The target is an ArnR1-like winged helix-turn-helix domain-containing protein from Nitrososphaerota, possibly a single domain of it: MTPQTKDMQVLGIMHQGANTFDKIQRNLKIDSKELDSILQQLEKRDLIKVIQKQGMFGPKIEIYSTDKGFKEYYS

The starting binder is a nanobody (VHH): EVQLVESGGGLVQPGGSLTLSCAASGFTFGTYYNAWYRQAPGKKRELVAFITSAGGTDYMDSVKGRFTISRDNAKNSVYLQMNSLRAEDTAVYYCAAIALATQSFSWGQGTLVTVSS

The predicted pose of the binder on its target:
């Protein structure tokens, strides 16, 4: 059964491989302000983790679901 | 346009401490994450410490337990507490702000930290 709340929709698309703000936004048709708010709340709930990585073209930000995020999404 | 000004650099003996500060102004709308990077002569700029808007932190391995990143949202400021300094910590330290929605990085001009006897 597919989750209906927007925070669970964000986690769901992340579990399918969307690991940047841009990829999440494109998949959900959600504006930047709303997505930013959801991501802040998910991080405060320890459901996602934000990671800075050194990419081929400079530093980049990636966003991943935590173990708690997986458990909450599939509960 | 986001502007970042670092301060607090200087000359310090090995084993000593410094606190770096970074004042931010000119905000765009949205969430900013913050980081400290450093660059020694002839080396690539490297991440030292990272802090999210929710307060989550991460550090490079060589500074874990010695450096602490923090932010004060009321003062629009980011700090790096540097303890147990070593000669290899000598570098220009740069404050960064990362606009989450655009993945854009804004950089300060840097502050020099020299660790030397």
């Amino acid at each position: 059964m597919t989750p209906q709340t927007k925070d669970m929709q964000v986690l769901g698309i992340m579990h399918q491989g969307a690991n940047t703000f841009d990829k999440i936004q494109r998949n959900l048709k959600i504006d930047s302000k709303e997505l930013d708010s959801i991501l802040q709340q998910l991080e405060k709930r320890d459901l996602i983790k934000v990671i800075q990585k050194q990419g081929m073209f400079g530093p980049k930000i990636e966003i991943y679901s935590t173990d708690k995020g997986f458990k909450e999404y599939y509960s | 346009e986001v502007q970042l000004v670092e301060s607090g650099g200087g000359l310090v003996q090995p084993g000593g401490s410094l606190t770096l500060s970074c004042a931010a102004s000119g905000f765009t709308f949205g969430t900013y994450y913050n980081a400290w990077y450093r660059q020694a002569p002839g080396k690539k700029r490297e991440l030292v410490a990272f802090i999210t808007s929710a307060g989550g932190t991460d550090y490079m391995d060589s500074v874990k337990g010695r450096f602490t990143i923090s932010r004060d949202n009321a003062k629009n400021s980011v700090y790096l507490q540097m303890n147990s300094l070593r000669a290899e910590d000598t570098a220009v330290y740069y404050c960064a702000a990362i606009a989450l929605a655009t993945q854009s990085f804004s950089w300060g001009q840097g502050t020099l930290v020299t660790v030397s006897s």

The site spans target helices bearing F21 and E43 and strands bearing V50, Q52, P59 and I61. The binder's Y37, L47 and F50 lie against the strands, its T52 hydrogen-bonds to target E43, and its CDR3 loop reaches target F21, P59 and I61. Numbering is sequential along each chain and follows no antibody scheme.

Each step mutates the working design, the best binder so far. All structures and outcomes are computed rather than measured, so treat them as plausible estimates.

## Step 1

Q: What do Y33M in CDR1 and F50W in CDR2 do to the starting design?

A: They make it a poorer predicted binder. Both original rings touch target V50, and F50 also meets target Q52 and I61. The variant cannot be placed reliably, so neither mutation can be singled out.

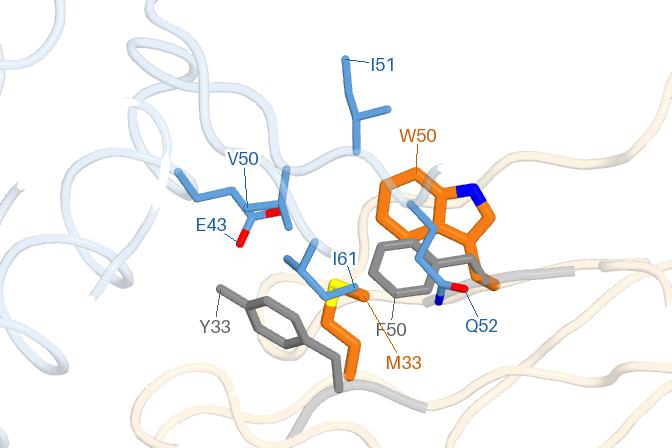
Y33M and F50W near target V50, Q52 and I61, with old side chains gray, new ones orange and target residues blue. Here and below, any dashes link polar atoms that lie close in one sampled model; a bond that most other predictions lack is treated as absent in the text.

## Step 2

Q: How does F50L fare alongside L100Y in CDR3?

A: The pair ranks lower. Binder F50 and L100 share target I61, and L100 also touches target F21. Exchanging aromatic and aliphatic shapes may spoil this fit, though the new arrangement is uncertain.

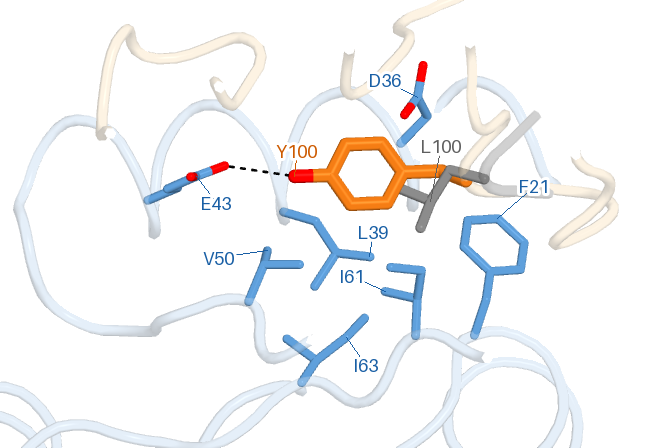
L100Y near target F21, L39 and I61.

## Step 3

Q: What follows from L100F and Q103V, both in CDR3?

A: A much weaker binder is expected, with no dependable placement. Valine's side chain cannot replace the hydrogen bond from Q103 to the target I61 backbone, and phenylalanine may crowd the space leucine occupies.

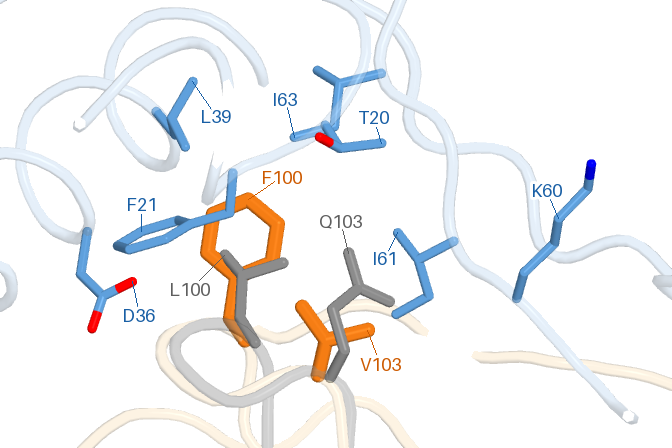
L100F and Q103V near target F21, K60 and I61.

## Step 4

Q: How does the calculation treat Y33F with F50E?

A: It strongly disfavors them and finds no convincing complex. Position 33 loses only a hydroxyl, while position 50 puts a charge beside hydrophobic target V50 and I61. Burying that charge is a plausible cause, untested alone.

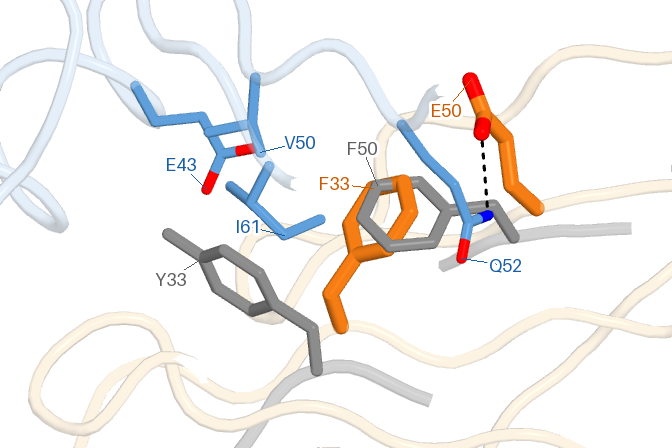
Y33F and F50E near target V50, Q52 and I61.

## Step 5

Q: What does F50Y do by itself?

A: It ranks lower. Tyrosine gains a hydrogen bond to the target V50 backbone and still meets Q52, but loses phenylalanine's packing against target V50 and I61. The new bond apparently does not repay that loss.

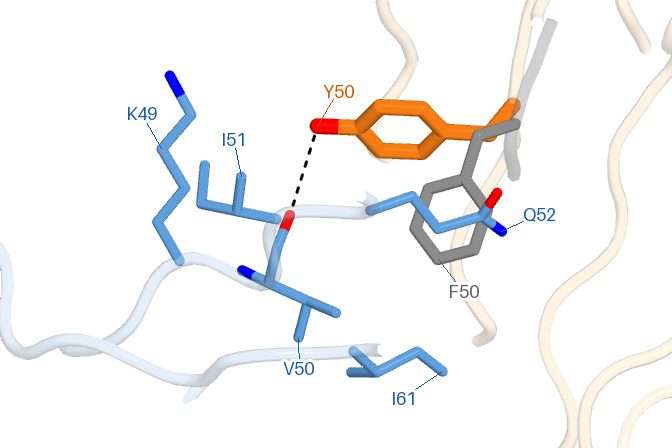
F50Y near target V50, Q52 and I61.

## Step 6

Q: What happens with Y33H and L100I?

A: They are predicted to be tolerated, without a gain, so the starting design stays. H33 keeps target V50 and adds I61, while I100 keeps target F21 and gives up I61. These shifts may offset each other.

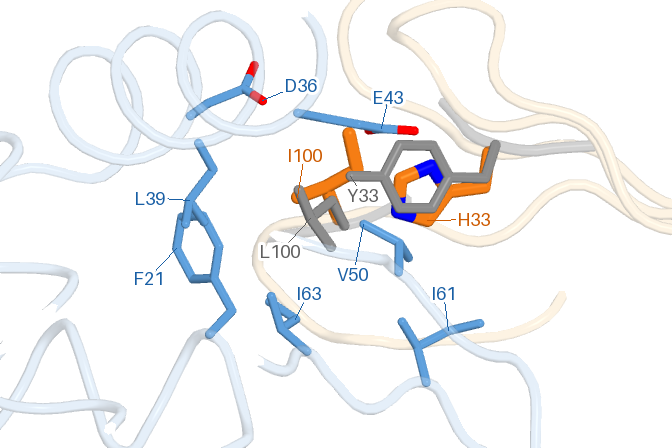
Y33H and L100I near target F21, V50 and I61.

## Step 7

Q: Does F105R in CDR3 alter the ranking?

A: It ranks about the same and is not kept. Arginine rests against target P59, as phenylalanine does, and also hydrogen-bonds to its backbone. Its long aliphatic stem may stand in for the ring.

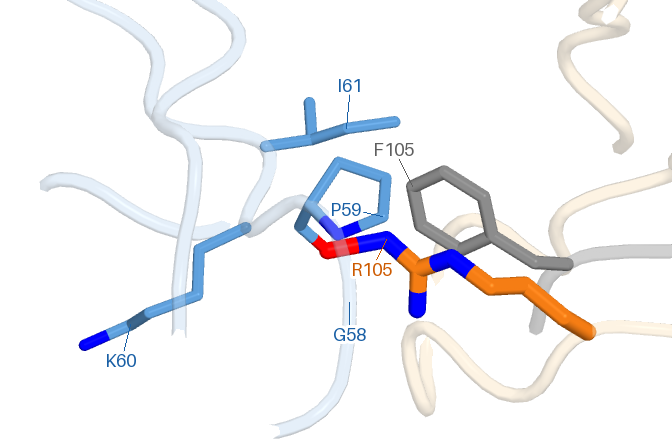
F105R near target P59, K60 and I61.

## Step 8

Q: What is the effect of L100E and A101Q in CDR3?

A: They are predicted to be very damaging. Both original side chains offer nonpolar surface to target F21. Polar replacements probably suit that ring poorly, although the variant's contacts are too uncertain to read.

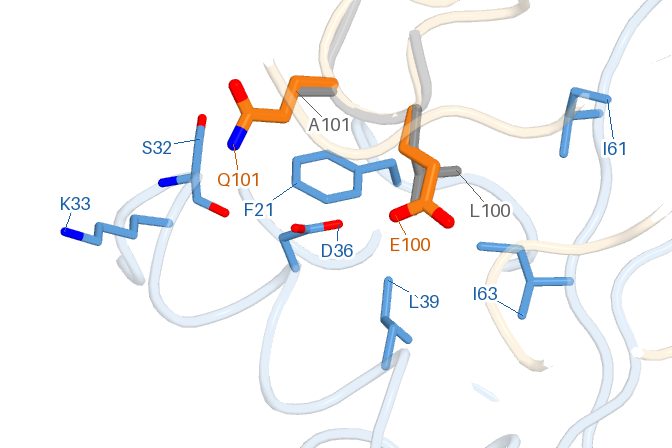
L100E and A101Q, laid onto the earlier design's pose, near target F21, D36 and I61.

## Step 9

Q: How do F29P in CDR1 and A101K fare?

A: The variant is a better predicted binder and becomes the working design. P29 gives up phenylalanine's contact with target K33, while K101 stays against target F21 and adds a hydrogen bond to S32. Lysine's nonpolar stem and charged tip seem suited to this spot, but proline may also contribute.

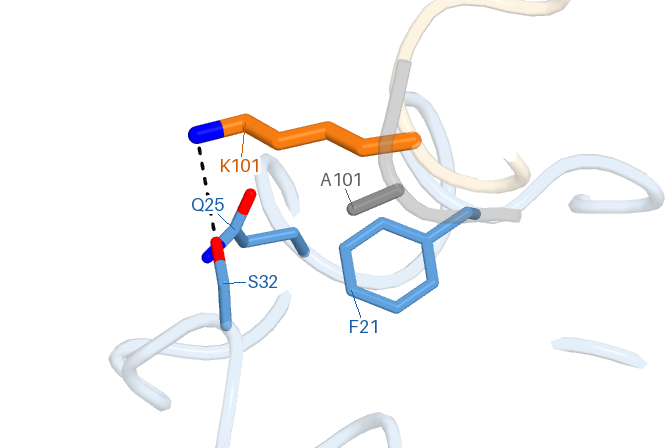
A101K near target F21, Q25 and S32.

## Step 10

Q: What comes of G30N in CDR1 with K101W?

A: The rank is essentially unchanged, and neither is kept. Tryptophan trades lysine's hydrogen bond for broader contact with target F21, S32, K33 and D36, perhaps an even exchange. Binder position 30 loses a glancing contact with target D36, which binder T31 now leans on.

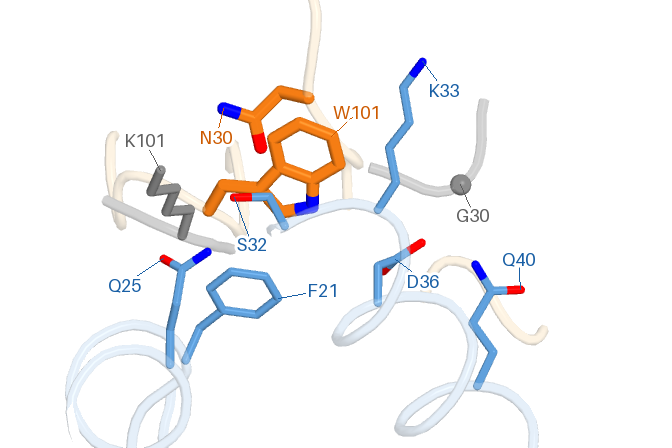
G30N and K101W near target F21, S32, K33 and D36.

## Step 11

Q: What about two tyrosines, T31Y in CDR1 and Q103Y?

A: The result is a far poorer predicted binder, with no trustworthy placement. T31 only grazes target D36, but Q103 sits against target I61 and bonds to its backbone. A large ring may be hard to fit at either position.

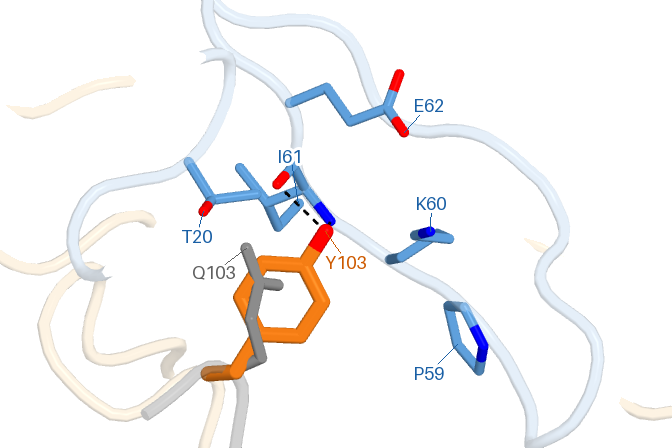
Q103Y near target K60, I61 and E62.

## Step 12

Q: Where does T31S with T102G in CDR3 rank?

A: It ranks higher, and both mutations join the working design. S31 hydrogen-bonds to target D36 and Q40, and the G102 backbone bonds to target D22, where T102 has no lasting contact. Smaller residues may let both loops settle closer. Elsewhere, binder Y37, L100 and Q103 gain packing with target Q52, I61 and K60 respectively, while binder Y33 loses a contact with I61.

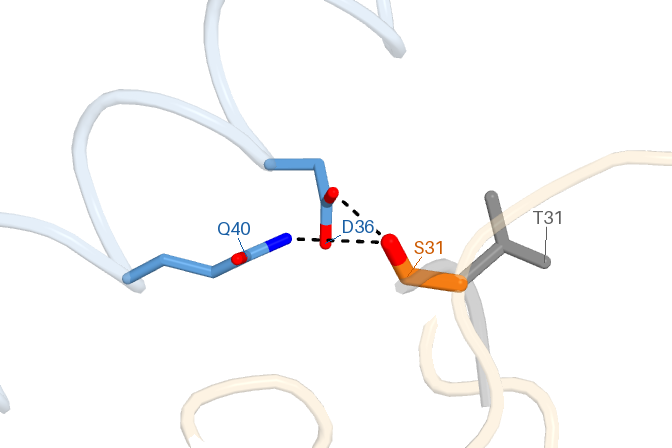
T31S near target D36 and Q40.

## Step 13

Q: What happens when Y33H is paired with Q103N?

A: A stronger binder is expected, and both are carried forward. H33 only brushes target V50, where tyrosine makes fuller contact. The shorter N103 preserves glutamine's contacts with target K60 and I61, including the backbone hydrogen bond. The contacts do not explain the gain.

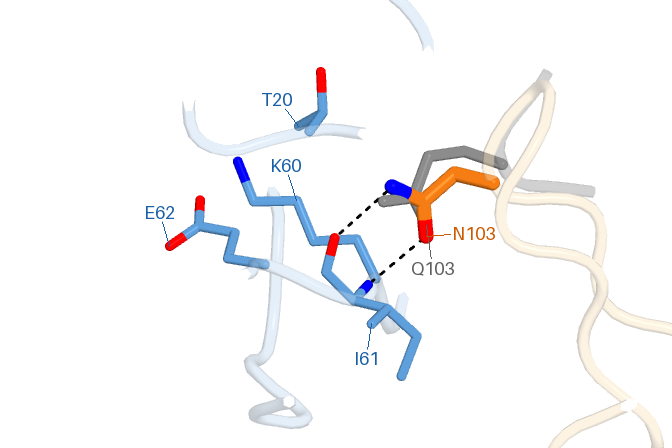
Q103N near target K60, I61 and E62.

## Step 14

Q: What do G102H and F105V do?

A: They rank far lower. H102 keeps the backbone bond to target D22 and adds a side-chain bond, and binder S31 and H33 gain contacts with target D36 and I61 respectively. However, F105 by now covers target P59, K60 and I61, whereas valine reaches only P59. Losing that cover, or glycine's flexibility, may outweigh the additions.

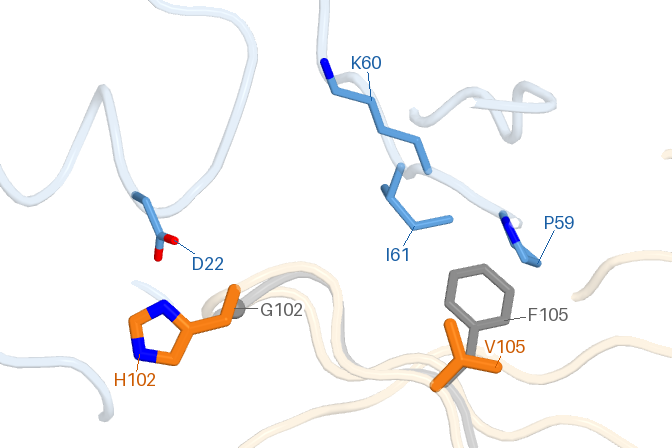
G102H and F105V near target D22, P59, K60 and I61.

## Step 15

Q: How does T52F in CDR2 fare with F105W?

A: The calculation strongly disfavors the pair and leaves the complex uncertain. Phenylalanine cannot make threonine's hydrogen bond to target E43, and tryptophan may be too bulky against target P59, K60 and I61. Either could be responsible.

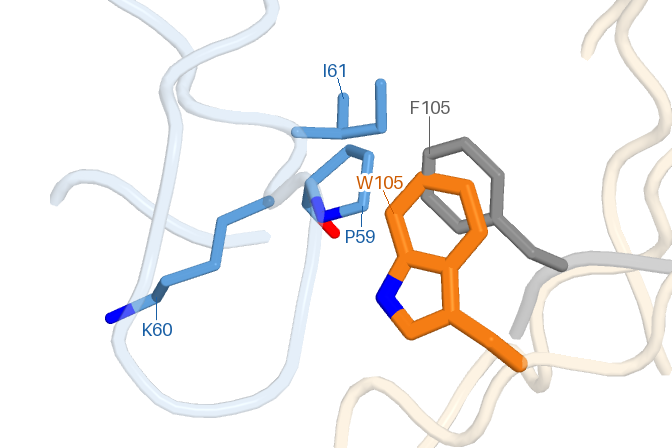
F105W near target P59, K60 and I61.

## Step 16

Q: What does A99R in CDR3 do alone?

A: It is predicted to be advantageous and enters the working design. Neither alanine nor arginine touches the target consistently, so direct contacts offer no explanation. An effect on loop shape or overall charge is possible.

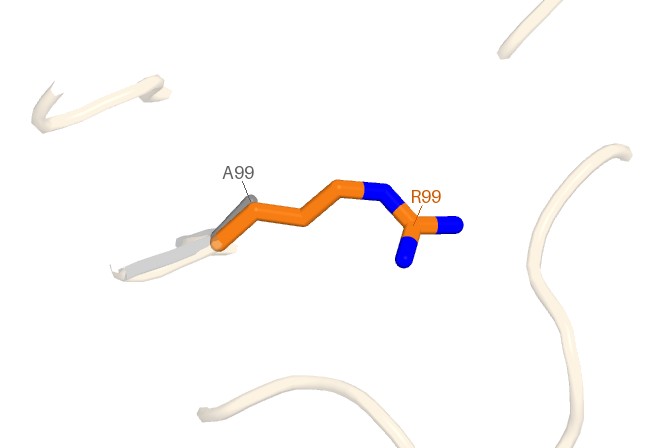
A99R, with no target residue close enough to be drawn.

## Step 17

Q: What follows from A54E in CDR2 with L100Y?

A: The variant is expected to be a much weaker binder. E54 keeps alanine's contacts with target E43 and K44. Y100 leaves target I61, spreads across F21, L39, Q40, V50 and I63, and both touches and hydrogen-bonds to E43.

Binder S53 trades its backbone bond to target Q40 for a bond to E43, and binder Y37 and T52 lose packing with target Q52 and E43 respectively. Tyrosine may displace its neighbors, or glutamate may repel target E43.

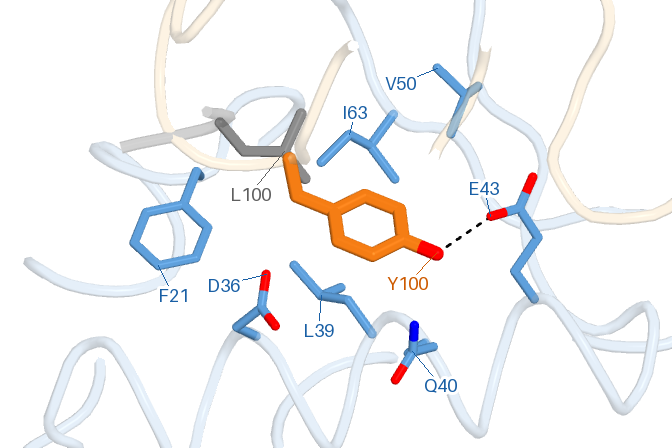
L100Y near target F21, L39, Q40, E43, V50 and I63.

## Step 18

Q: How does G30N fare with N103W?

A: The pair ranks far lower and cannot be positioned with confidence, so the working design stands. G30 only skims target Q40, while N103 touches target K60 and bonds to the I61 backbone. Tryptophan probably cannot reproduce that small amide's geometry.

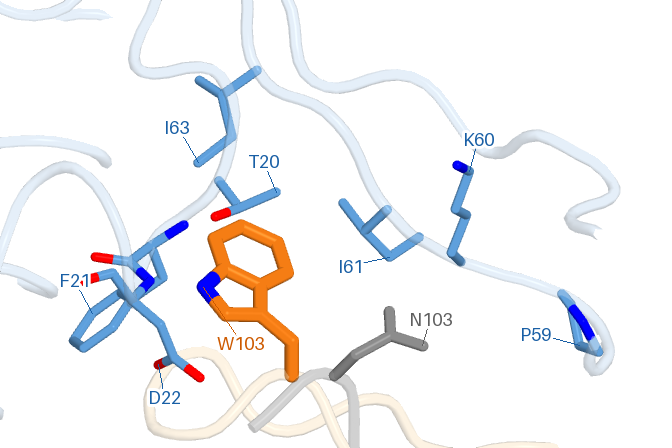
N103W, laid onto the earlier design's pose, near target F21, K60 and I61.

## What this target wants

The best design comes from step 16 and ranks far higher than the start. It carries F29P, T31S, Y33H, A99R, A101K, T102G and Q103N: EVQLVESGGGLVQPGGSLTLSCAASGFTPGSYHNAWYRQAPGKKRELVAFITSAGGTDYMDSVKGRFTISRDNAKNSVYLQMNSLRAEDTAVYYCAAIRLKGNSFSWGQGTLVTVSS

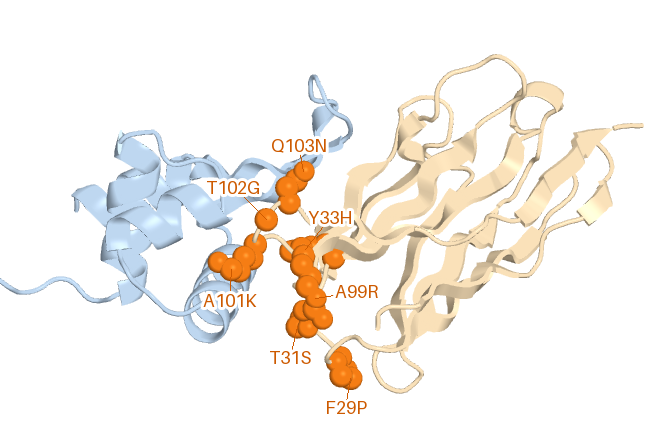
The final complex, with the target pale blue, the binder pale orange and side chains that differ from the start as orange spheres.

The predictions favor a closely fitted hydrophobic center. Binder F50 covers target V50, Q52 and I61, and even an added hydroxyl is disfavored there. Binder L100 bridges target F21 and I61, with I98 also against I61. Binder F105 lies along target P59 to I61, while framework Y37, L47 and W107 together cover target Q52 and P59. In the starting design, arginine is tolerated at 105, as is isoleucine at 100 alongside Y33H.

Around that center, they favor compact hydrogen-bonding residues: binder T52 to target E43, S53 to Q40, G102 to D22 and N103 to the I61 backbone. Position 101 suits a long side chain against target F21, and in the final model its lysine bonds to target Q25. Arginine at 99 is favored without steady contact, and it is the only retained mutation tested alone.

The predictions argue against acidic residues at binder 50 and 100, aromatic rings at 52, 100 and 103, and valine at 103 or 105, although these warnings all come from paired mutations. Extra contacts or hydrogen bonds do not ensure a better predicted binder when existing packing is lost.